# Designing an antibody against a DUF6894 family protein

The surface covered by the antibody in this study combines strands, loops and a stretch of helix, with aromatic, small nonpolar and charged side chains lying close together. It belongs to a DUF6894 family protein from Devosia nitrariae, and the sequence used may be a single domain of that protein. Every structure and binding effect here is computed, not measured.

Target sequence: MPHYFFDVENGSAFRDYVGRDLASLQAAKREADEALSAAVKNDLSRDTRRDIAINVRDEASIVVLRVALSYSATPPLPQG

Starting antibody Fv: VH: QVQLQESGPGLVAPSQSLSITCTVSGFSLTSYQVNWVRQPPGKGLEWLGMIHYSGRASYNSALKSRLSISKDNSKSQVFLKMNSLHTDDTARYYCARLDDSDRDYWGQGTTVTVSS VL: DIVLTQSPASLSASVGETVTITCRASGNVLNRFAWYQQKQGKSPQLLVYYASNLADGVPSRFSGSGSGTQYSLKINSLQPDDFGSYYCQHAFSLITFGGGTKLEIK

A model of the two together, with the target as the first chain:
């Protein structure tokens, strides 16, 4: 069964040394999307600006998928 | 059938080194990672480290300076070495496949006593 | 490193009761989270993986829940065989186990 690693970029870089056995890249994408959603839900309540990415690596340490989200909640410029 | 079995020295003196062998069957070490976990008597589980299918090892940061994990793919064996033993290192030592999937596989464990 | 705070450390309950064990992570573990049962003198056995999926052969009276930093294991209708120790575990970046919960018959 293919093994995938889920590295996180969230202000800091976190390397996944454990990984998971998943049946396909499609399954790995579903997991990455869920992980991104969970990270956004918990982190956005604390920051006005956020960049979060999940890099999925295969067994050869090749990034085979990247899912990312950029969020900002900055005040609009007071001009007008 | 996936099986893991630990073999260790039983009794070891303080300041010496511990060597434990995990013999696996039913899977290839080139396809799966193997983890080491210990449990002192009456205490909880403590992860020690793992050997990746590529041969790279990762370690518990608190114990990293004393640990070495290696393997021999052709013999289906994983090796744990721990240096500079203390009596607090007395524990049951397990090797395990912790694949973050619907099953894991644990050996029966081997007890190591560190005592004069 | 991400630490796990598991509570309670011990719990007494009667057969047929429902109990909940909780575990808090010091950072988001992205659902890379598992629960284990350990009977006296035996190796640990997987109950729940990826936060809420039951492991192969685990009765449906066990359930895992949570996300991010907060996770729980619920055991409905306790059976005599359910008494023992329980451990939470995360597998984000590295692996860490919680301190454990000893579930005893009242």
């Amino acid at each position: 069964m293919p093994h995938y690693f889920f590295d996180v970029e969230n202000g800091s870089a976190f390397r996944d040394y454990v990984g998971r056995d998943l049946a396909s890249l499609q399954a790995a994408k579903r997991e990455a999307d869920e992980a991104l959603s969970a990270a956004v839900k918990n982190d956005l309540s604390r920051d006005t600006r956020r960049d979060i990415a999940i890099n999925v690596r295969d067994e050869a340490s090749i990034v085979v998928l990247r899912v990312a989200l950029s969020y900002s909640a900055t005040p609009p410029l007071p001009q007008g | 059938q996936v099986q893991l079995q630990e073999s260790g020295p039983g009794l070891v003196a303080p300041s010496q080194s511990l060597s434990i062998t995990c013999t696996v069957s039913g899977f290839s070490l080139t396809s799966y990672q193997v983890n080491w976990v210990r449990q002192p008597p009456g205490k909880g589980l403590e992860w020690l480290g793992m050997i990746h299918y590529s041969g790279r090892a990762s370690y518990n940061s608190a114990l990293k300076s004393r640990l070495s994990i290696s393997k021999d793919n052709s013999k289906s064996q994983v090796f744990l070495k721990m240096n500079s033993l203390h009596t607090d290192d007395t524990a049951r030592y397990y090797c395990a496949r912790l694949d973050d999937s619907d099953r894991d596989y644990w050996g029966q464990g081997t007890t190591v006593t560190v005592s004069s | 490193d991400i630490v796990l705070t598991q509570s309670p450390a011990s719990l007494s309950a009667s057969v047929g009761e429902t109990v909940t064990i909780t575990c808090r992570a010091s950072g988001n573990v992205l659902n890379r989270f598992a629960w284990y049962q350990q009977k006296q003198g035996k190796s640990p056995q997987l109950l729940v993986y990826y936060a809420s999926n039951l492991a192969d052969g685990v009765p449906s009276r066990f359930s895992g829940s949570g996300s991010g930093t907060q996770y729980s294991l619920k055991i409905n209708s306790l059976q005599p065989d359910d008494f023992g120790s329980y451990y939470c575990q995360h597998a984000f970046s590295l692996i860490t186990f919680g301190g454990g919960t000893k579930l005893e018959i009242k």

Residues are numbered sequentially along each chain, not by an antibody numbering scheme. Each trial mutates the running best, which at first is the starting design.

## Trial 1

Does the variant with heavy-chain Y32Q and light-chain R32K retain less predicted affinity than the running best? Yes, it retains less.

The mutations remove an aromatic ring from CDR-H1 and exchange one positive side chain for another in CDR-L1. Neither the starting design nor the variant can be placed reliably on the target, so contacts cannot explain the loss. Both mutations are dropped.

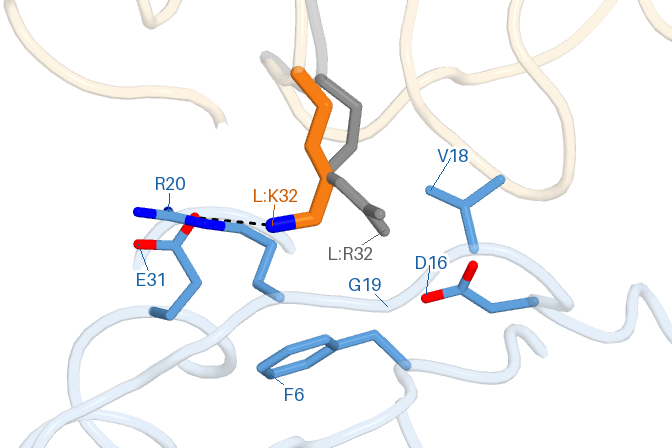
Light-chain R32K, with the old side chain in gray, the new one in orange, and target residues including D16, R20 and E31 in blue. Dashes in these pictures mark polar contacts in a single prediction; a bond that most other predictions lack is treated as absent in the text.

## Trial 2

In the model, do heavy-chain S58T and light-chain Y50M tighten or loosen the complex? Neither; predicted binding is about the same.

Threonine adds a methyl group in CDR-H2, and methionine replaces a ring with a flexible chain in CDR-L2. The antibody's placement remains uncertain, and the starting design stays.

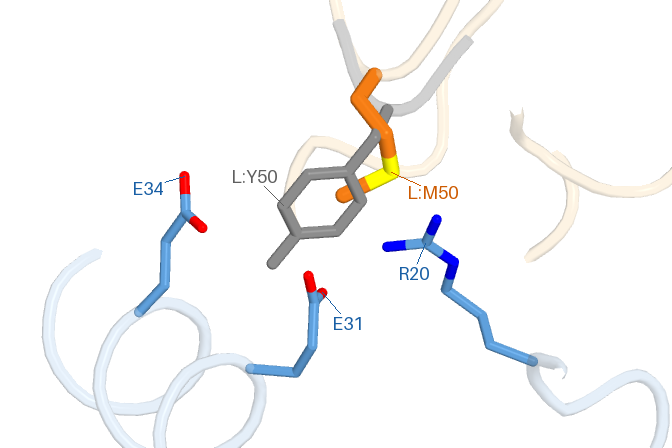
Light-chain Y50M with target R20, E31 and E34.

## Trial 3

Which direction does predicted binding move with light-chain F92Y? Upward.

The model now settles on a binding position. The new CDR-L3 tyrosine rests against target F14 and D16 and hydrogen-bonds to the backbone of target F6 and F14. Tyrosine differs from phenylalanine only by a hydroxyl, which probably anchors the ring by pairing with the target's backbone. F92Y is carried forward.

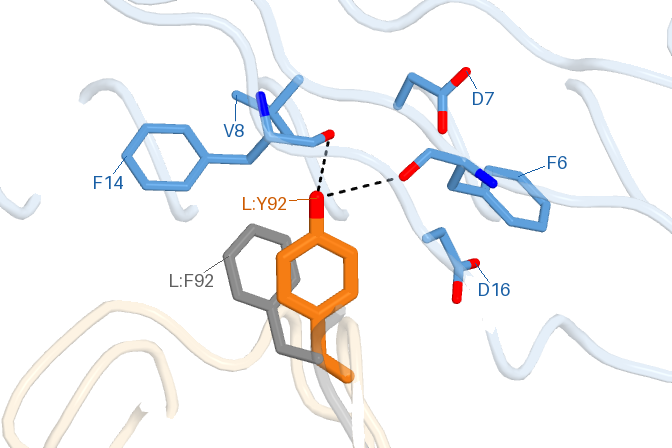
Light-chain F92Y with target F6, V8, F14 and D16.

## Trial 4

Do heavy-chain Y53R and light-chain V29I raise, lower or preserve computed binding? They raise it by a large margin.

In CDR-H2, the old tyrosine simply lies against target H3 and E59. Arginine keeps that contact, forms salt bridges with target D21 and E59, and hydrogen-bonds to H3 and the backbone of M1. Light-chain residue 29 has no lasting target contact in either form, though light-chain S93 gains a backbone hydrogen bond with target V18.

A long positive side chain beside acidic residues is the likelier explanation, but the mutations are not tested separately. Both are kept.

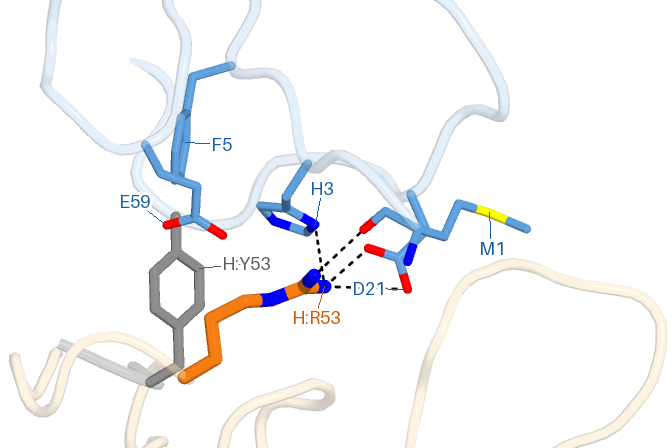
Heavy-chain Y53R with target M1, H3, D21 and E59.

## Trial 5

Is there any predicted benefit from heavy-chain Y32F and light-chain S93N? No real benefit, and no real harm.

Either ring at heavy-chain position 32 only grazes target D21, so the hydroxyl seems to have little to do. Like serine, light-chain N93 bonds to the backbone of target R15 and Y17, although the bond with V18 disappears. The running best is unchanged.

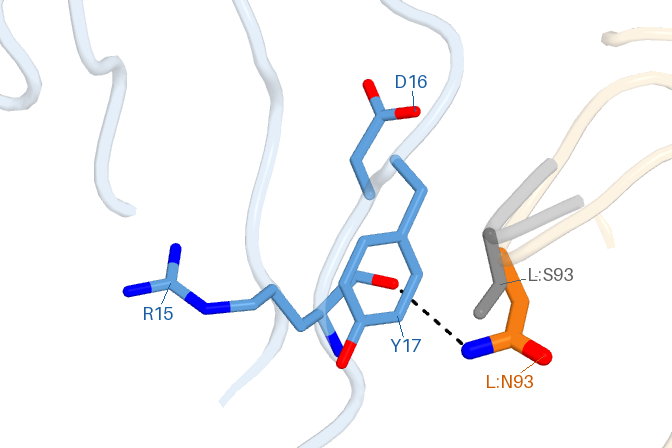
Light-chain S93N with target R15, D16 and Y17.

## Trial 6

Does the variant with heavy-chain D100P and light-chain Y92F hold less modelled affinity than the running best? Yes, it holds less.

In CDR-H3, D100 has a salt bridge and a backbone hydrogen bond with target R20. Proline, which lacks both a charge and a backbone NH, merely leans on that residue. Light-chain F92 still contacts target F14 and rests against V8, but the tyrosine's bonds to the backbone of F6, V8 and F14 are gone.

The result agrees with trial 3 on the value of the hydroxyl, though either mutation could contribute. Neither is kept.

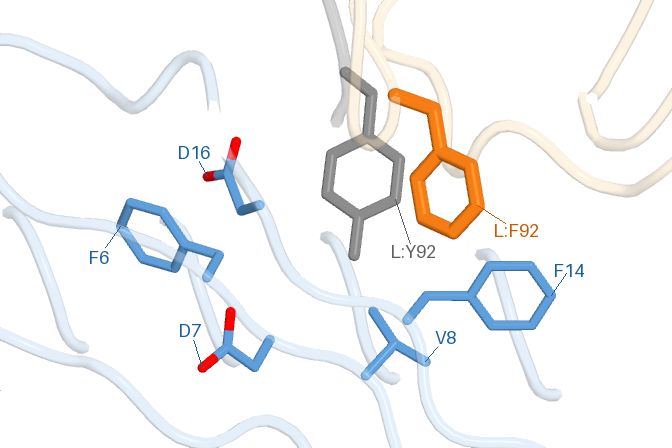
Light-chain Y92F with target F6, V8, F14 and D16.

## Trial 7

Do heavy-chain R53K and R56K tighten or loosen the modelled complex? Neither; it is essentially unchanged.

K53 retains the salt bridge to target D21 and the bond to the M1 backbone, while giving up the E59 contacts and the hydrogen bond to H3. R56 only brushes target E59, and K56 makes no persistent contact. Positive charge at position 53 may therefore matter more than arginine's exact bonding pattern. The arginines stay.

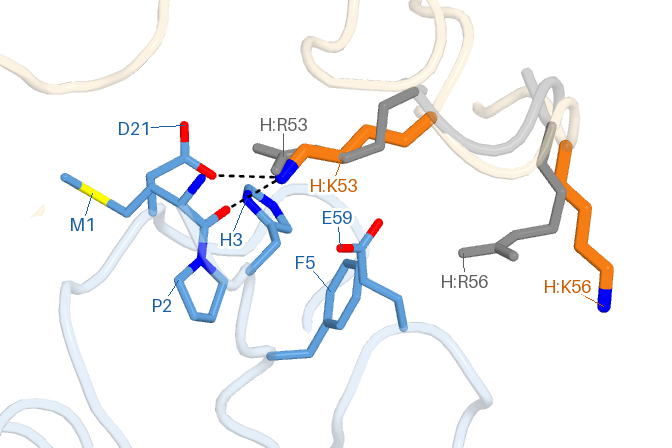
Heavy-chain R53K and R56K with target M1, H3, D21 and E59.

## Trial 8

Which way does computed binding move with light-chain Y50E and Y92V? Downward.

Y50 lies against target R20 and E31. Glutamate gains a salt bridge with R20 but brings its negative charge close to E31. Valine at position 92 loses all of the tyrosine's stable contacts, presumably because it is short and has no hydroxyl. The new salt bridge appears unable to offset these costs, and both mutations are discarded.

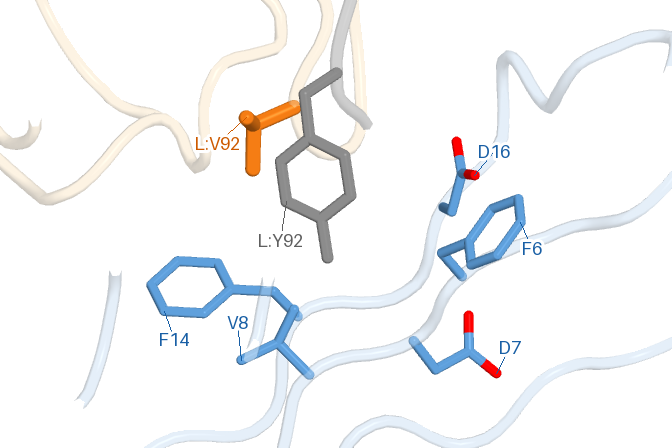
Light-chain Y92V with target F6, V8, F14 and D16.

## Trial 9

Do light-chain L30S and A91V raise, lower or preserve predicted binding? They lower it sharply.

Serine still touches target A35 in the helix but offers much less nonpolar surface than leucine. Valine presses against target V18, which alanine scarcely reaches. Elsewhere, light-chain Y92 loses its bond to the backbone of target F6, and heavy-chain R53 loses its bond to that of M1.

Extra bulk beside Y92 may shift the interface, or the leucine may be missed; the contacts do not decide between these. The running best stands.

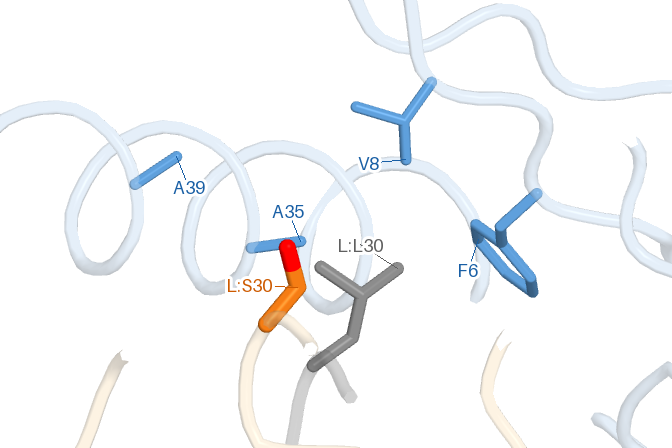
Light-chain L30S with target F6, V8, A35 and A39.

## Trial 10

Do heavy-chain S58A and light-chain S93G bring any benefit? Yes, a predicted benefit.

Alanine sits against target Y17, which serine only skims. Glycine gives up serine's bond to the backbone of target R15, but its own backbone bonds to D16 while still pairing with Y17 and V18. Light-chain R32 also gains a salt bridge with target E31, and light-chain Y50 a hydrogen bond to R20, while heavy-chain R53 loses touch with target H3.

A methyl group plausibly suits the Y17 ring, and glycine may let CDR-L3 fit the target's loop more closely. The credit cannot be divided, and both mutations are carried forward.

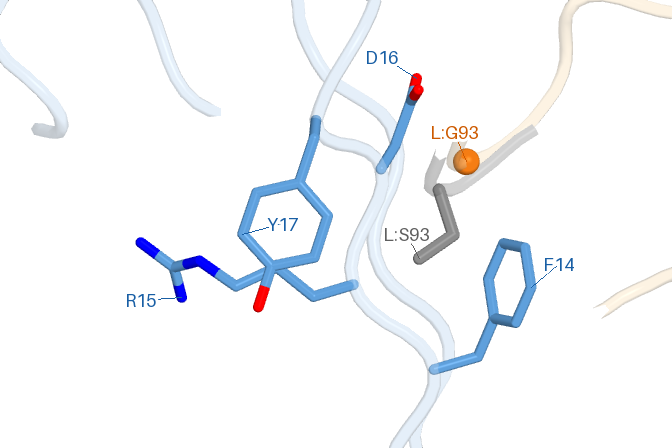
Light-chain S93G with target R15, D16 and Y17.

## Trial 11

Is the variant with light-chain N31R and R32Q expected to retain less affinity than the running best? Yes, far less.

Position 31 makes only glancing contact with target E34, before and after. R32, however, forms salt bridges with target D16 and E31, whereas neutral glutamine just rests against R20. Losing those bridges is the likely cause, and a positive charge one position earlier does not replace them. Both mutations are dropped.

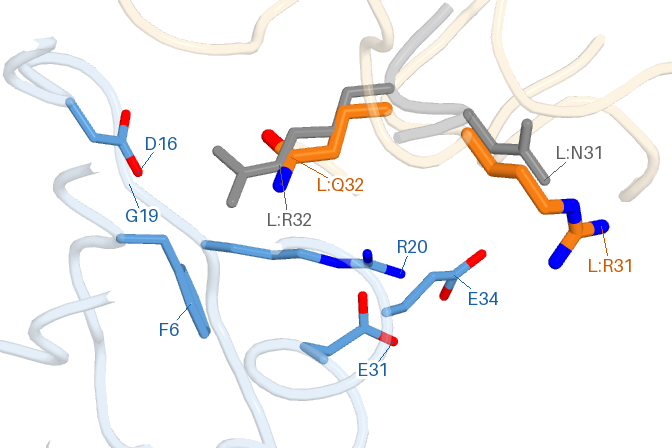
Light-chain R32Q and N31R with target D16, R20, E31 and E34.

## Trial 12

In the model, do heavy-chain H52Q and R103L tighten or loosen the complex? They tighten it.

Histidine lies against target H3, F5 and E59. Glutamine keeps only the F5 contact but adds a hydrogen bond to the backbone of target Y17. Heavy-chain Q33 also bonds to the backbone of target V18, while heavy-chain R53 loses its salt bridge with D21. Position 103 in CDR-H3 has no consistent target contact either way.

The new backbone bonds may explain the gain, though an indirect effect of L103 is possible. Both mutations join the running best.

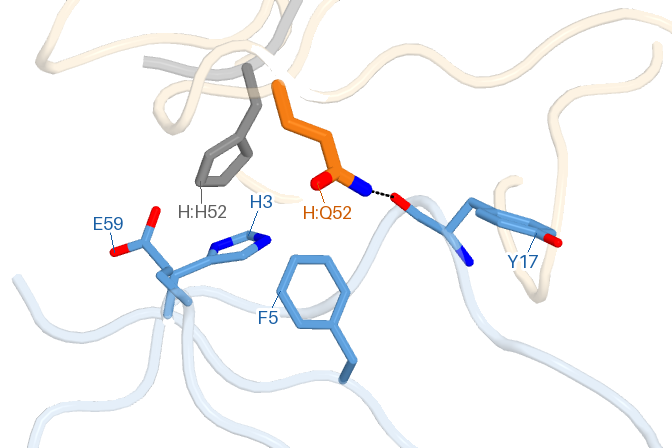
Heavy-chain H52Q with target H3, F5, Y17 and E59.

## Trial 13

Where does predicted binding go with heavy-chain S54T and D102Y? Nowhere; it stays about level.

Threonine makes fuller contact with target E59 than serine does, while position 102 stays out of steady contact as either residue. A little extra packing here seems to add little, and neither mutation is adopted.

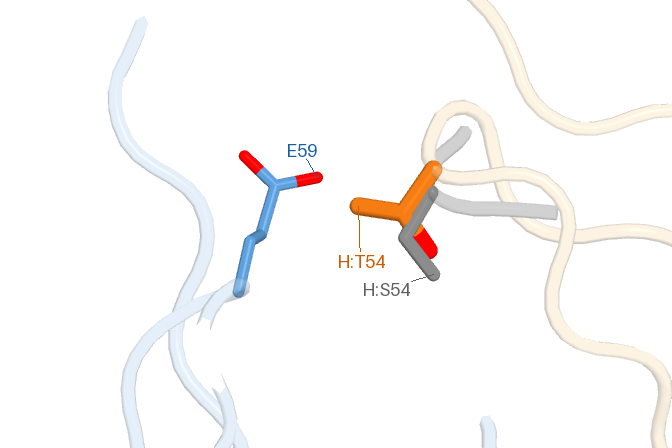
Heavy-chain S54T with target E59.

## Trial 14

Do heavy-chain A58T and light-chain Y92Q raise, lower or preserve modelled binding? They lower it greatly.

Threonine contacts target Y17 just as alanine does. Glutamine still meets target F14 but loses the tyrosine's contact with D16 and its bond to the F6 backbone. Neighbouring light-chain G93 also loses its bond to target D16.

Position 92 is the stronger suspect, and polarity alone seems a poor substitute for a hydroxyl held on a rigid ring. The running best stays.

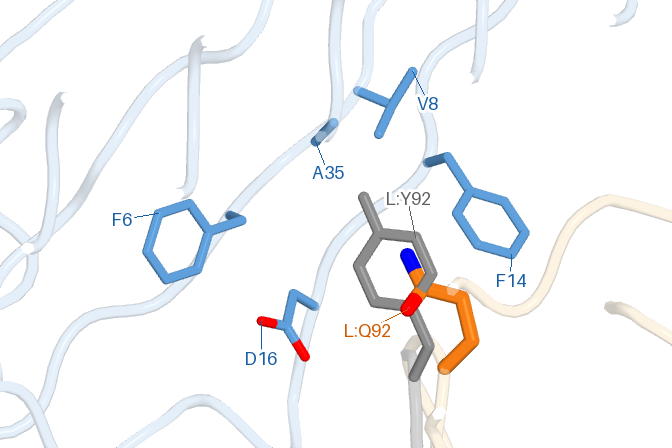
Light-chain Y92Q with target F6, F14 and D16.

## Trial 15

Is any benefit predicted from heavy-chain D99K and S101T? No benefit and no harm to speak of.

Lysine removes a negative charge near target D21 but hardly reaches that residue. Position 101 only brushes target G19 and R20 in both forms. Meanwhile, light-chain Y92 loses its contacts with target F6 and D16, and light-chain G93 its bond to D16. Relief of repulsion may balance these losses, though that is uncertain. Neither mutation is kept.

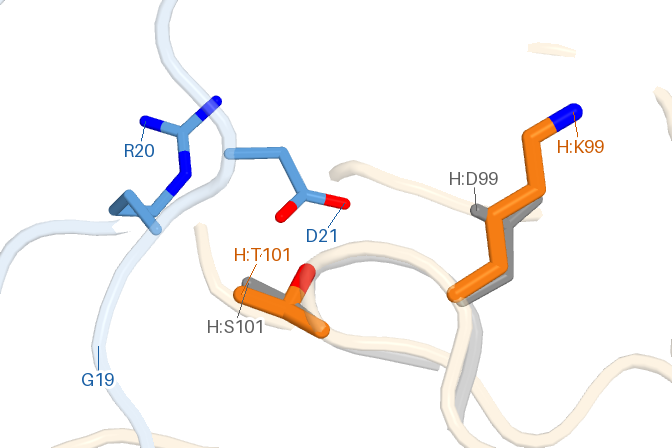
Heavy-chain S101T and D99K with target G19, R20 and D21.

## The final design

The best design overall comes from trial 12. It carries heavy-chain H52Q, Y53R, S58A and R103L, with light-chain V29I, F92Y and S93G. It is predicted to bind far better than the starting design, and its interface is modelled with confidence.

Final sequence: VH: QVQLQESGPGLVAPSQSLSITCTVSGFSLTSYQVNWVRQPPGKGLEWLGMIQRSGRAAYNSALKSRLSISKDNSKSQVFLKMNSLHTDDTARYYCARLDDSDLDYWGQGTTVTVSS VL: DIVLTQSPASLSASVGETVTITCRASGNILNRFAWYQQKQGKSPQLLVYYASNLADGVPSRFSGSGSGTQYSLKINSLQPDDFGSYYCQHAYGLITFGGGTKLEIK

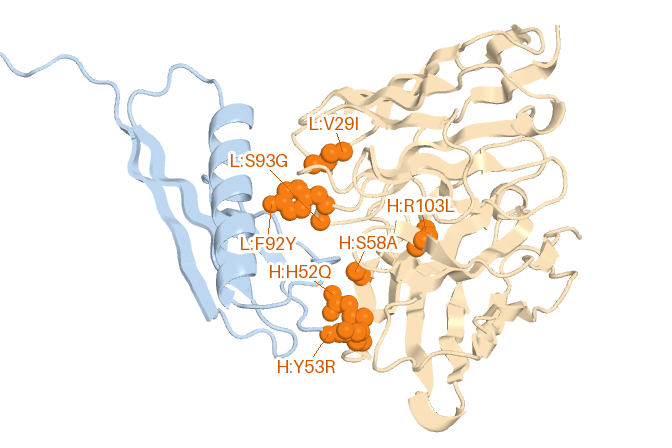
The whole final complex, with the target in pale blue, the antibody in pale orange, and side chains that differ from the start as orange spheres.

## What this target wants from a binder

The predictions favor tyrosine at light-chain 92, with its ring against target F14 and D16 and its hydroxyl at the F6 backbone. This is the only mutation tested alone, so the other preferences are less certain.

Favored charges complement the target's: arginine at light-chain 32 for D16 and E31, arginine or lysine at heavy-chain 53 near D21 and E59, and aspartate at heavy-chain 100 for R20. Around target Y17 and V18, the models favor backbone hydrogen bonds and a close fit, with glycine at light-chain 93, glutamine at heavy-chain 52 and alanine at heavy-chain 58.

The predictions argue against replacing light-chain Y92 or neutralizing light-chain R32, and especially against shrinking light-chain L30 while enlarging A91. They also counsel caution with proline at heavy-chain 100 and with glutamate at light-chain 50, where a charge that attracts target R20 also faces E31.